An arginine projected from a loop at the centre of the modelled binding site on tRNA pseudouridine synthase C from Gammaproteobacteria. On one side of it lay a hydrophobic patch and the first turn of a helix, and on the other a loop carrying a phenylalanine. A helical minibinder of 71 residues met this surface mainly through its third and fourth helices.

The target sequence was: MNNKEATTDREPDSSVSALPQSVVIYQDEDILVVNKPCDWLVHRSAIDRHETRFLIQALKQLTDLTVFPVHRLDKPTSGAMVFALNKPALINLSHQFEENQVAKTYHAIVRGHAPNNLHIDYPLKEKAVFKSQNTDKLKTQSAITDLTRLESYEIPVTVDRYPQSRYSLVELKPSTGRRHQLRRHMKHIAHPIIGDTSYGKTSHNNYFRNELACRRLLLHANQLSFTHPTTAEPLQFSANYDRSFAEVMKELTRLSNTEEHSSDGSTQ

The starting binder was: MDIEELFRRMERARGNREVAMAILKGMGDKERAELLQMAYDSGDDEFFDIVARLVVEVFEEEDEDEEEEED

Predicted complex (target, then binder):
């Protein structure tokens, strides 16, 4: 049995055909909704612009269609994304994103115990897009994110200078779509996202990499809601966690419960 | 002109809407789609936003022109 698996369908290994059909959440004549994997972007340490820069090519190979991007997730971010499959859909969806008419819900694991709820209204600097003759200057633009804490973790491990280390699972709902907005907002409130090499904390990222076998940015686009570009129906799509995100959550829960049996806290 | 050179011309023109629009109007839909895909894959978010906006504007203008010819 095992040795015959013929090379059916270009089955190399999970990284080659790049994207299995299971990444497709929904497809019709106008839109393609996928669960973008981060594993594809994180596993190569050497060089590899190929895996990072070829998401669209992989989707074209998977669907045999022209695929128009209408928004971005950061390369290391996983989760729900929508693409247009024709020009009218591209125009409509691009307008929805530009006018902030797309509802987005992210889940992230962050350092520390985040607030239970927080409205983050903190403008971010970005380069202007052809809005004036002086377009080379950075402009501060409105950026708004609503945070809700979903879980708290305290594990009996010294990672930094404290005997225990604290983390949170948070829900993040951006009302605007500025570059790196969630990562920058979480840094701004001193709860950086784990695995973030630009805005995060190296010591905590190293713990997750070395002890929890997790190198990825722990930011996931969990849900995406928008209006269908042709039928005008309201749509909502959810994207499952990948294995690494789910295992980290499971392990943080286990380690937090193990703390209760540690002799550090309750004994003399 | 090949698509990589068109990409570099767009990159150089991103501070000048009129030049960038002229570049896009001089290419077909397949080149525009590929340019948008290259901008996405480049990792330069600001450049992607520029190209995406302009590609949509070109497509909108072409739709309006086609409607006028049919009428």
């Amino acid at each position: 049995m095992n040795n015959k698996e013929a090379t059916t369908d270009r089955e190399p290994d999970s990284s080659v055909s790049a994207l299995p059909q299971s990444v497709v959440i929904y497809q019709d004549e106008d839109i393609l909704v996928v669960n973008k994997p981060c594993d594809w972007l994180v596993h190569r340490s050497a060089i590899d612009r190929h895996e990072t820069r070829f998401l669209i090519q992989a989707l074209k190979q998977l669907t045999d269609l022209t695929v128009f991007p209408v928004h971005r997730l950061d390369k290391p971010t996983s989760g729900a994304m929508v693409f247009a499959l024709n020009k009218p859909a591209l125009i409509n969806l691009s307008h929805q994103f530009e006018e902030n008419q797309v509802a987005k819900t992210y889940h992230a694991i962050v350092r520390g115990h985040a607030p239970n709820n927080l409205h983050i209204d903190y403008p971010l600097k970005e380069k202007a897009v052809f809005k004036s003759q002086n377009t080379d200057k950075l402009k501060t633009q409105s950026a708004i994110t609503d945070l809700t804490r979903l879980e708290s973790y305290e594990i009996p491990v010294t990672v930094d200078r404290y005997p225990q280390s604290r983390y949170s699972l948070v829900e993040l709902k951006p009302s605007t779509g500025r570059r790196h907005q969630l990562r920058r907002h979480m840094k701004h409130i001193a709860h950086p996202i784990i695995g973030d090499t630009s805005y995060g904390k190296t010591s905590h990222n190293n713990y997750f990499r070395n002890e929890l076998a997790c190198r990825r940015l722990l930011l996931h686009a969990n849900q995406l809601s928008f209006t269908h570009p042709t039928t005008a129906e309201p749509l909502q799509f959810s994207a499952n966690y990948d294995r690494s995100f789910a295992e980290v959550m499971k392990e943080l829960t286990r380690l937090s419960n193990t703390e209760e049996h540690s002799s550090d806290g309750s004994t003399q | 002109m090949d698509i990589e050179e068109l990409f570099r011309r767009m990159e150089r023109a991103r501070g000048n809407r009129e030049v960038a629009m002229a570049i896009l109007k001089g290419m077909g839909d397949k080149e525009r789609a590929e340019l948008l895909q290259m901008a996405y894959d480049s990792g330069d978010d600001e450049f992607f936003d520029i190209v995406a906006r302009l590609v949509v504007e070109v497509f909108e203008e072409e739709d309006e022109d086609e409607e006028e010819e049919e009428d």

All structures and binding effects described here were computed, and would need to be confirmed by experiment. Each design was made by mutating the template, meaning the best binder up to that point, and was compared with it.

Tyr40Phe, in the binder's third helix, was predicted to be helpful. The tyrosine had rested against the target's Leu55, Ile56, Pro69, Met81 and central Arg72. Phenylalanine kept these partners and also reached the target's Leu41 and Phe83, probably because a ring without a hydroxyl settles more easily among nonpolar side chains. Elsewhere, binder Gly15 gained a backbone hydrogen bond with target Lys131, while binder Arg53 lost its salt bridge to target Glu98. This design became the template.

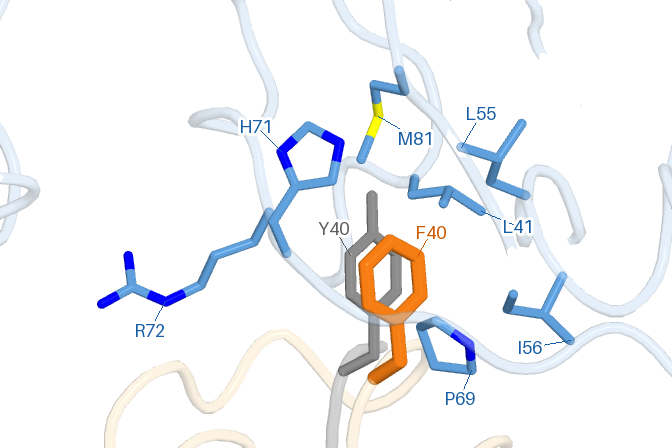
Tyr40Phe, with the old side chain in gray, the new one in orange and target residues, including Leu55, Ile56, Pro69, Arg72 and Met81, in blue. Each close-up shows one of several predicted models, with close polar atoms joined by dashes; the text counts only contacts that most of the models share.

With Val56Glu, in the fourth helix, computed binding went down sharply. The valine had only grazed the target's Leu90, Ser94 and His95, yet the mutant could not be placed on the target with confidence. A carboxylate may be costly to bury against this partly hydrophobic helix, although the uncertain structure left that explanation untested.

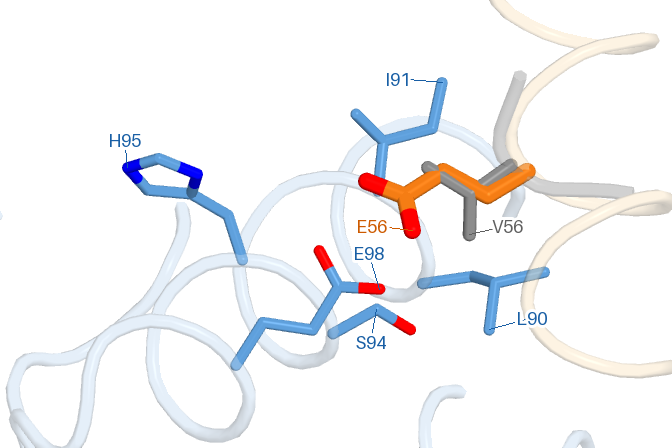
Val56Glu beside the target's Leu90, Ile91, Ser94, His95 and Glu98.

Ser42Thr made the modelled interface deteriorate greatly. Both residues lay at the fringe of the site, near the target's His43. The clearer change was next door, where binder Asp41 lost its packing on target Phe54 and its hydrogen bonds to the backbone of Leu55 and Ile56. The branched threonine may have shifted this end of the third helix enough to dislodge the aspartate.

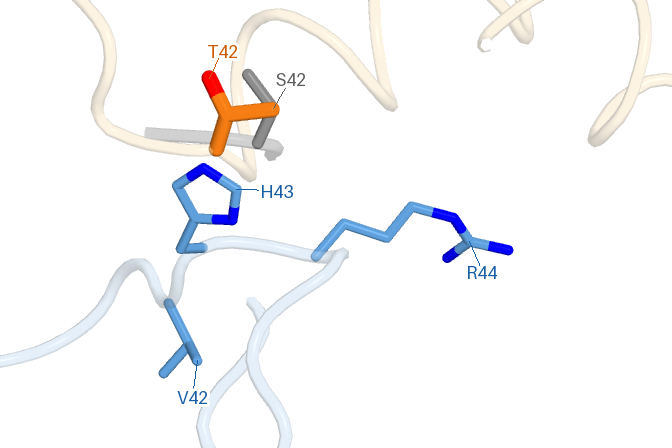
Ser42Thr near the target's Val42, His43 and Arg44.

The fourth-helix pair Asp45Asn + Phe59Met was predicted to be very harmful. Asparagine hydrogen-bonded to the target's Arg72 and removed a like charge near Asp74, but gave up the aspartate's salt bridges to Arg72 and Arg179. Methionine covered the same target residues as the phenylalanine had, Lys87, Leu90 and Ile91, and binder Glu46 came away from target Lys127. The lost charge pairing was a plausible cause, but neither mutation was tested alone.

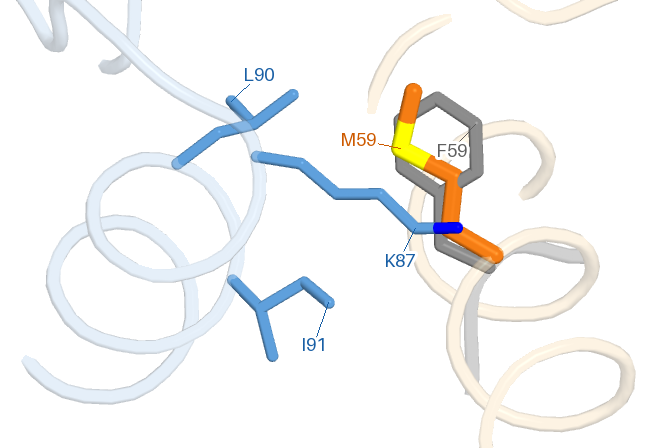
Phe59Met against the target's Lys87, Leu90 and Ile91.

Computed binding fell steeply for Arg14Gln + Asp49Ser. In the first helix, glutamine skimmed the target's Val129 and Phe130 much as arginine had. In the fourth, serine could not replace the aspartate's salt bridge to target Arg72, and binder Asp41 also lost its hydrogen bond to the backbone of target Leu55. Removing an acid near Arg72 had again accompanied a large loss, though again alongside another mutation.

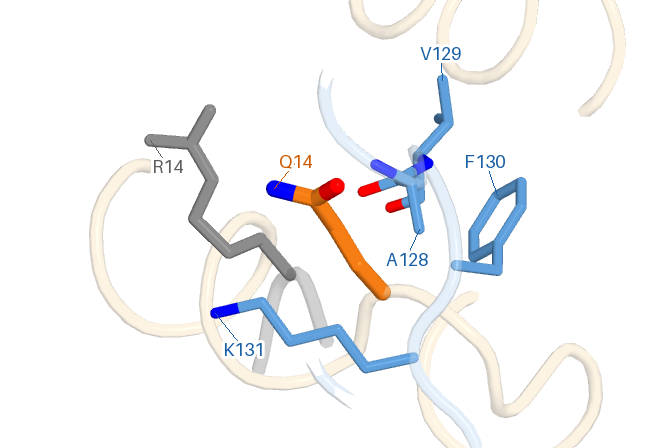
Arg14Gln next to the target's Val129, Phe130 and Lys131.

Asp41Asn, in the third helix, was also predicted to be strongly harmful. The aspartate had packed on the target's Phe54 and Ile56 and accepted hydrogen bonds from the backbone of Leu55 and Ile56, whereas asparagine only brushed Val42, His43 and Phe54. Backbone NH groups in the first turn of a helix lack partners within it and attract negative charge, so a neutral amide probably capped this target helix poorly. New contacts from binder Phe48 to target Val70, and from binder Arg53 to target Glu98, did not compensate.

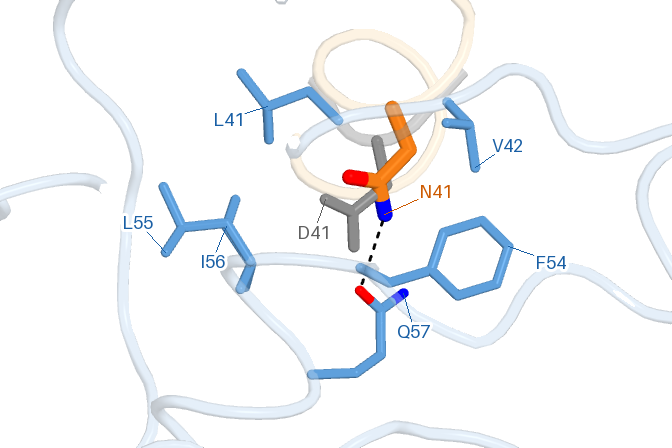
Asp41Asn with the target's Phe54, Leu55, Ile56 and Gln57.

With Asp41Glu + Ala52Leu, the modelled interface improved greatly. Glutamate preserved the charge and contacts of the aspartate and, with its extra methylene, also hydrogen-bonded to the backbone of target Gln57. In the fourth helix, leucine packed on the target's Val70, where alanine had made no stable contact. A fuller helix cap and added hydrophobic contact could each have contributed, and their shares could not be separated. Both mutations joined Phe40 in the new template.

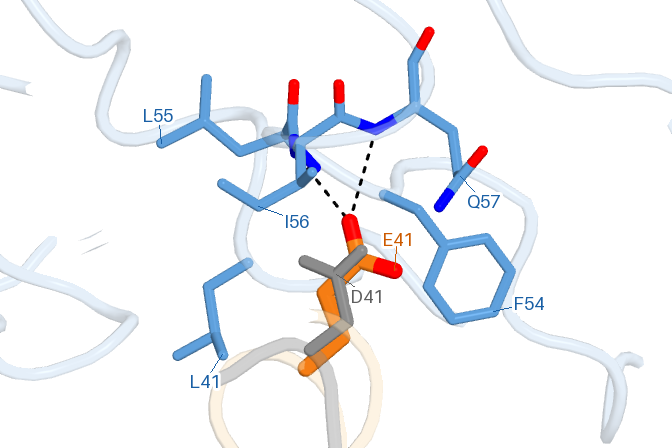
Asp41Glu with the target's Leu41, Phe54, Leu55, Ile56 and Gln57.

Phe48Leu lowered computed binding. From the fourth helix, the phenylalanine ring had spanned the target's Pro69, His71 and Arg72, but leucine retained only Arg72. Hydrophobicity alone seemed insufficient here, with a broad, flat side chain needed to cover the loop.

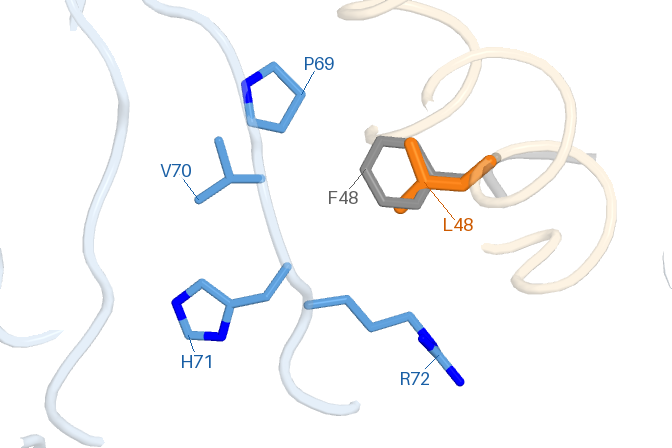
Phe48Leu against the target loop of Pro69, Val70, His71 and Arg72.

In the third helix, Leu36Met + Gln37Pro was predicted to be harmful. Methionine kept the leucine's contacts with target Pro69 and Leu90 and added Phe68. Proline still touched target Ile56 but lost the glutamine's hydrogen bonds to Lys60 and the Val67 backbone, while binder Glu41 ceased to pack on Ile56. Since proline also tends to distort helices, it was the likelier cause, although the pair was not separated.

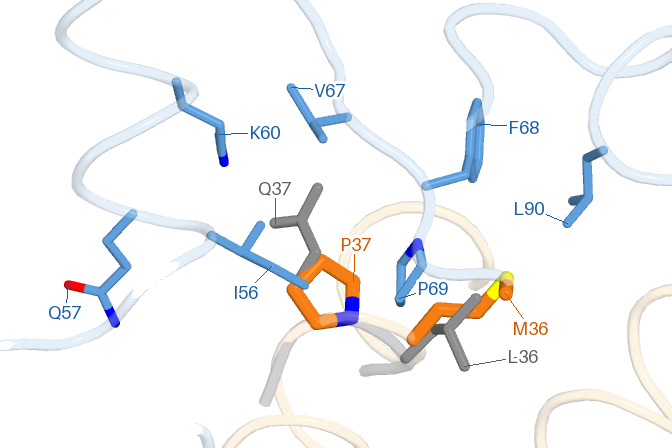
Leu36Met + Gln37Pro among the target's Ile56, Lys60, Val67, Phe68, Pro69 and Leu90.

Ala33Gln, one turn earlier in that helix, left computed binding essentially unchanged. Alanine had touched the target's Phe68, and glutamine added packing on Thr66 and hydrogen bonds to the backbone of Thr66 and Val67. Binder Leu36 and Phe59 also met Phe68. The new bonds may merely have replaced bonds to water, and the mutation was not adopted.

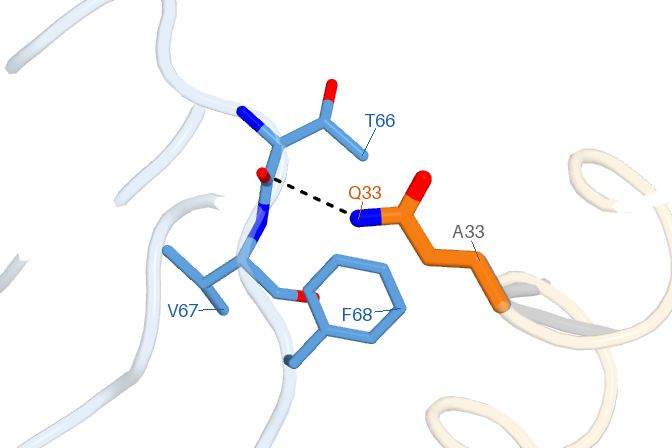
Ala33Gln alongside the target's Thr66, Val67 and Phe68.

The combination Ala33Gln + Glu46Asn was predicted to be harmless, though no better than the template. Glutamine made the same contacts as before. In the fourth helix, asparagine exchanged the glutamate's packing on target Lys127 for glancing contact with that loop, and binder Glu41 lost its bond to the backbone of target Leu55. As Ala33Gln alone had been neutral, the acid at binder position 46 appeared dispensable.

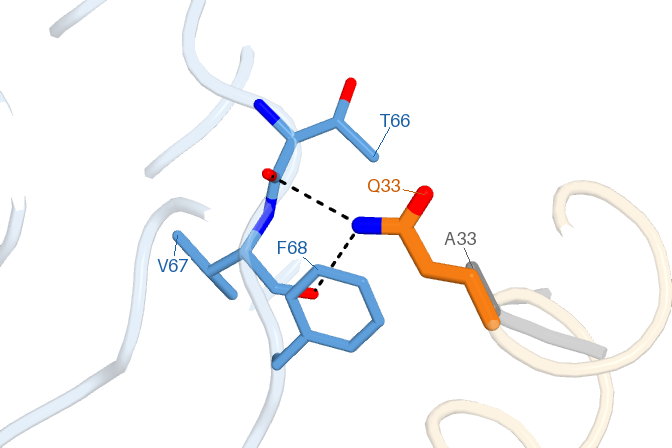
Ala33Gln, from the design that also carried Glu46Asn, with the target's Thr66, Val67 and Phe68.

The modelled interface neither improved nor deteriorated appreciably with Glu70Asn. This position lay in the binder's acidic tail, where neither side chain engaged the target steadily, so the charge probably mattered little.

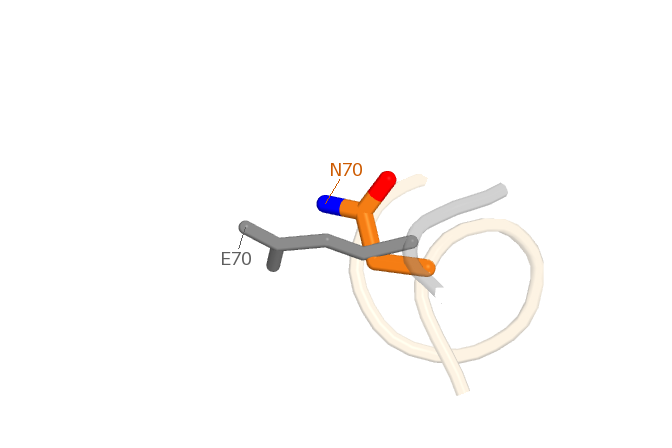
Glu70Asn, with no target residue close enough to be drawn.

Computed binding went down with Asp29Lys + Phe40Tyr, both in the third helix. Lysine replaced a salt bridge to the target's Lys87 with a like charge beside it, although binder Asp63 then paired with Lys87. The restored tyrosine kept target Ile56, Pro69 and Arg72 but lost Leu55, Met81 and Phe83. This agreed with the earlier preference for phenylalanine, and left the separate cost of the charge reversal unknown.

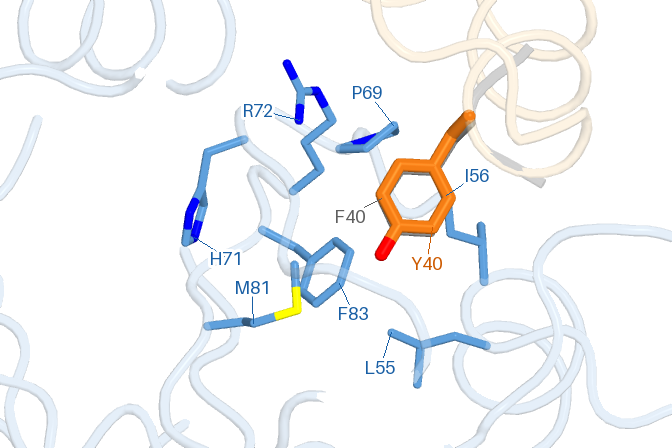
Phe40Tyr among the target's Leu55, Ile56, Pro69, Arg72, Met81 and Phe83.

Arg17Asp + Glu41Lys caused a severe deterioration of the modelled interface. In the second helix, aspartate lost the arginine's packing on target Phe130. Lysine, which cannot accept hydrogen bonds from backbone NH groups, left the start of the target helix and lay against His43. The whole binder shifted, its Phe40 losing target Leu55 and its Val56 losing target Leu90. The result fitted a need for an acid at position 41, though the change at 17 may have contributed.

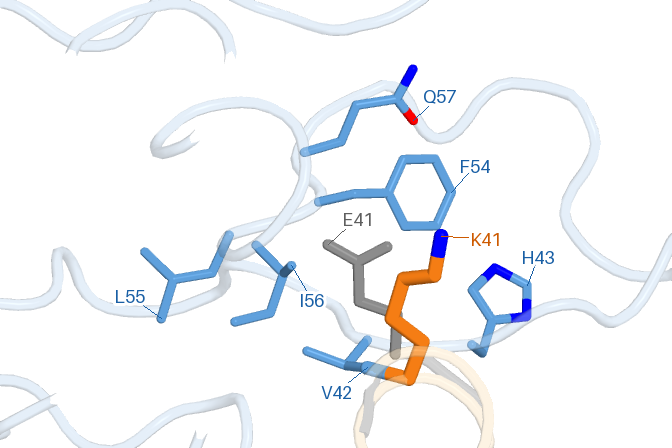
Glu41Lys near the target's His43, Phe54, Leu55, Ile56 and Gln57.

Glu68Asp, late in the fourth helix, was predicted to be neutral. Neither acid had a lasting partner on the target. Binder Glu41 again lost its hydrogen bond to target Leu55, which suggested that this one bond could lapse while the rest of the cap held.

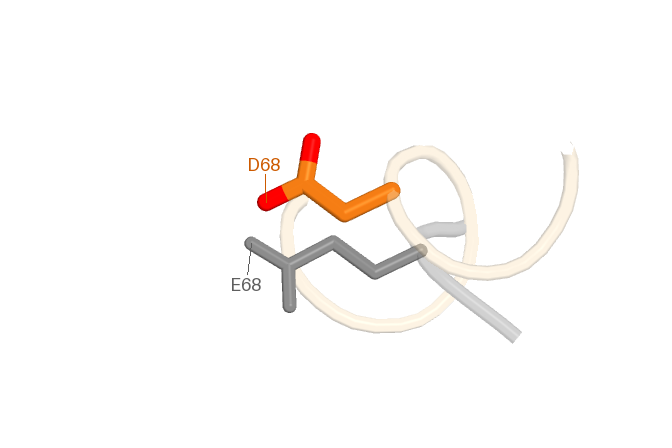
Glu68Asp, with no target residue within drawing range.

For Leu24Met + Ala33Gln, computed binding stayed about level. Position 24, in the second helix, made no stable target contact with either side chain. Glutamine packed on target Phe68 and hydrogen-bonded to the Val67 backbone, and binder Phe59 also reached Phe68, once more without evident benefit.

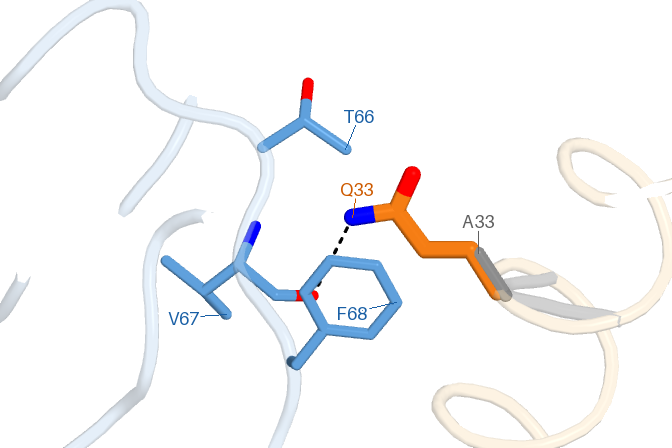
Ala33Gln, from the design that also carried Leu24Met, beside the target's Thr66, Val67 and Phe68.

The best design overall was therefore Tyr40Phe + Asp41Glu + Ala52Leu. Its interface was modelled with confidence, and its predicted binding was far better than that of the starting binder.

Its sequence was: MDIEELFRRMERARGNREVAMAILKGMGDKERAELLQMAFESGDDEFFDIVLRLVVEVFEEEDEDEEEEED

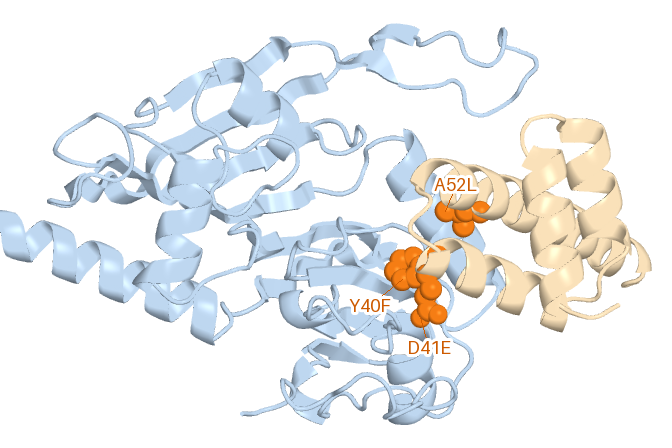
The final complex, with the target in pale blue, the binder in pale orange and the side chains that differ from the start as orange spheres.

Taken together, the predictions favored a hydrophobic core bordered by well-placed acids. At binder position 40 they preferred phenylalanine to tyrosine for the target patch around Leu55, Ile56 and Met81, and at 48 they preferred phenylalanine to leucine over Pro69, His71 and Arg72. Position 41 called for a carboxylate to cap the target helix at Leu55 to Gln57, and the best design combined glutamate there with a leucine at 52 reaching target Val70. Evidence from paired mutations also supported keeping the binder's Asp45 and Asp49 near target Arg72, its Gln37 beside target Lys60 and Val67, and, more tentatively, its Asp29 opposite target Lys87.

The predictions argued against a neutral amide at binder position 41, threonine at 42 and glutamate at 56, and, with less certain attribution, against lysine at 41 and proline at 37. The changes tried at binder positions 24, 33, 46, 68 and 70 were tolerated, but brought no computed gain even where they added hydrogen bonds.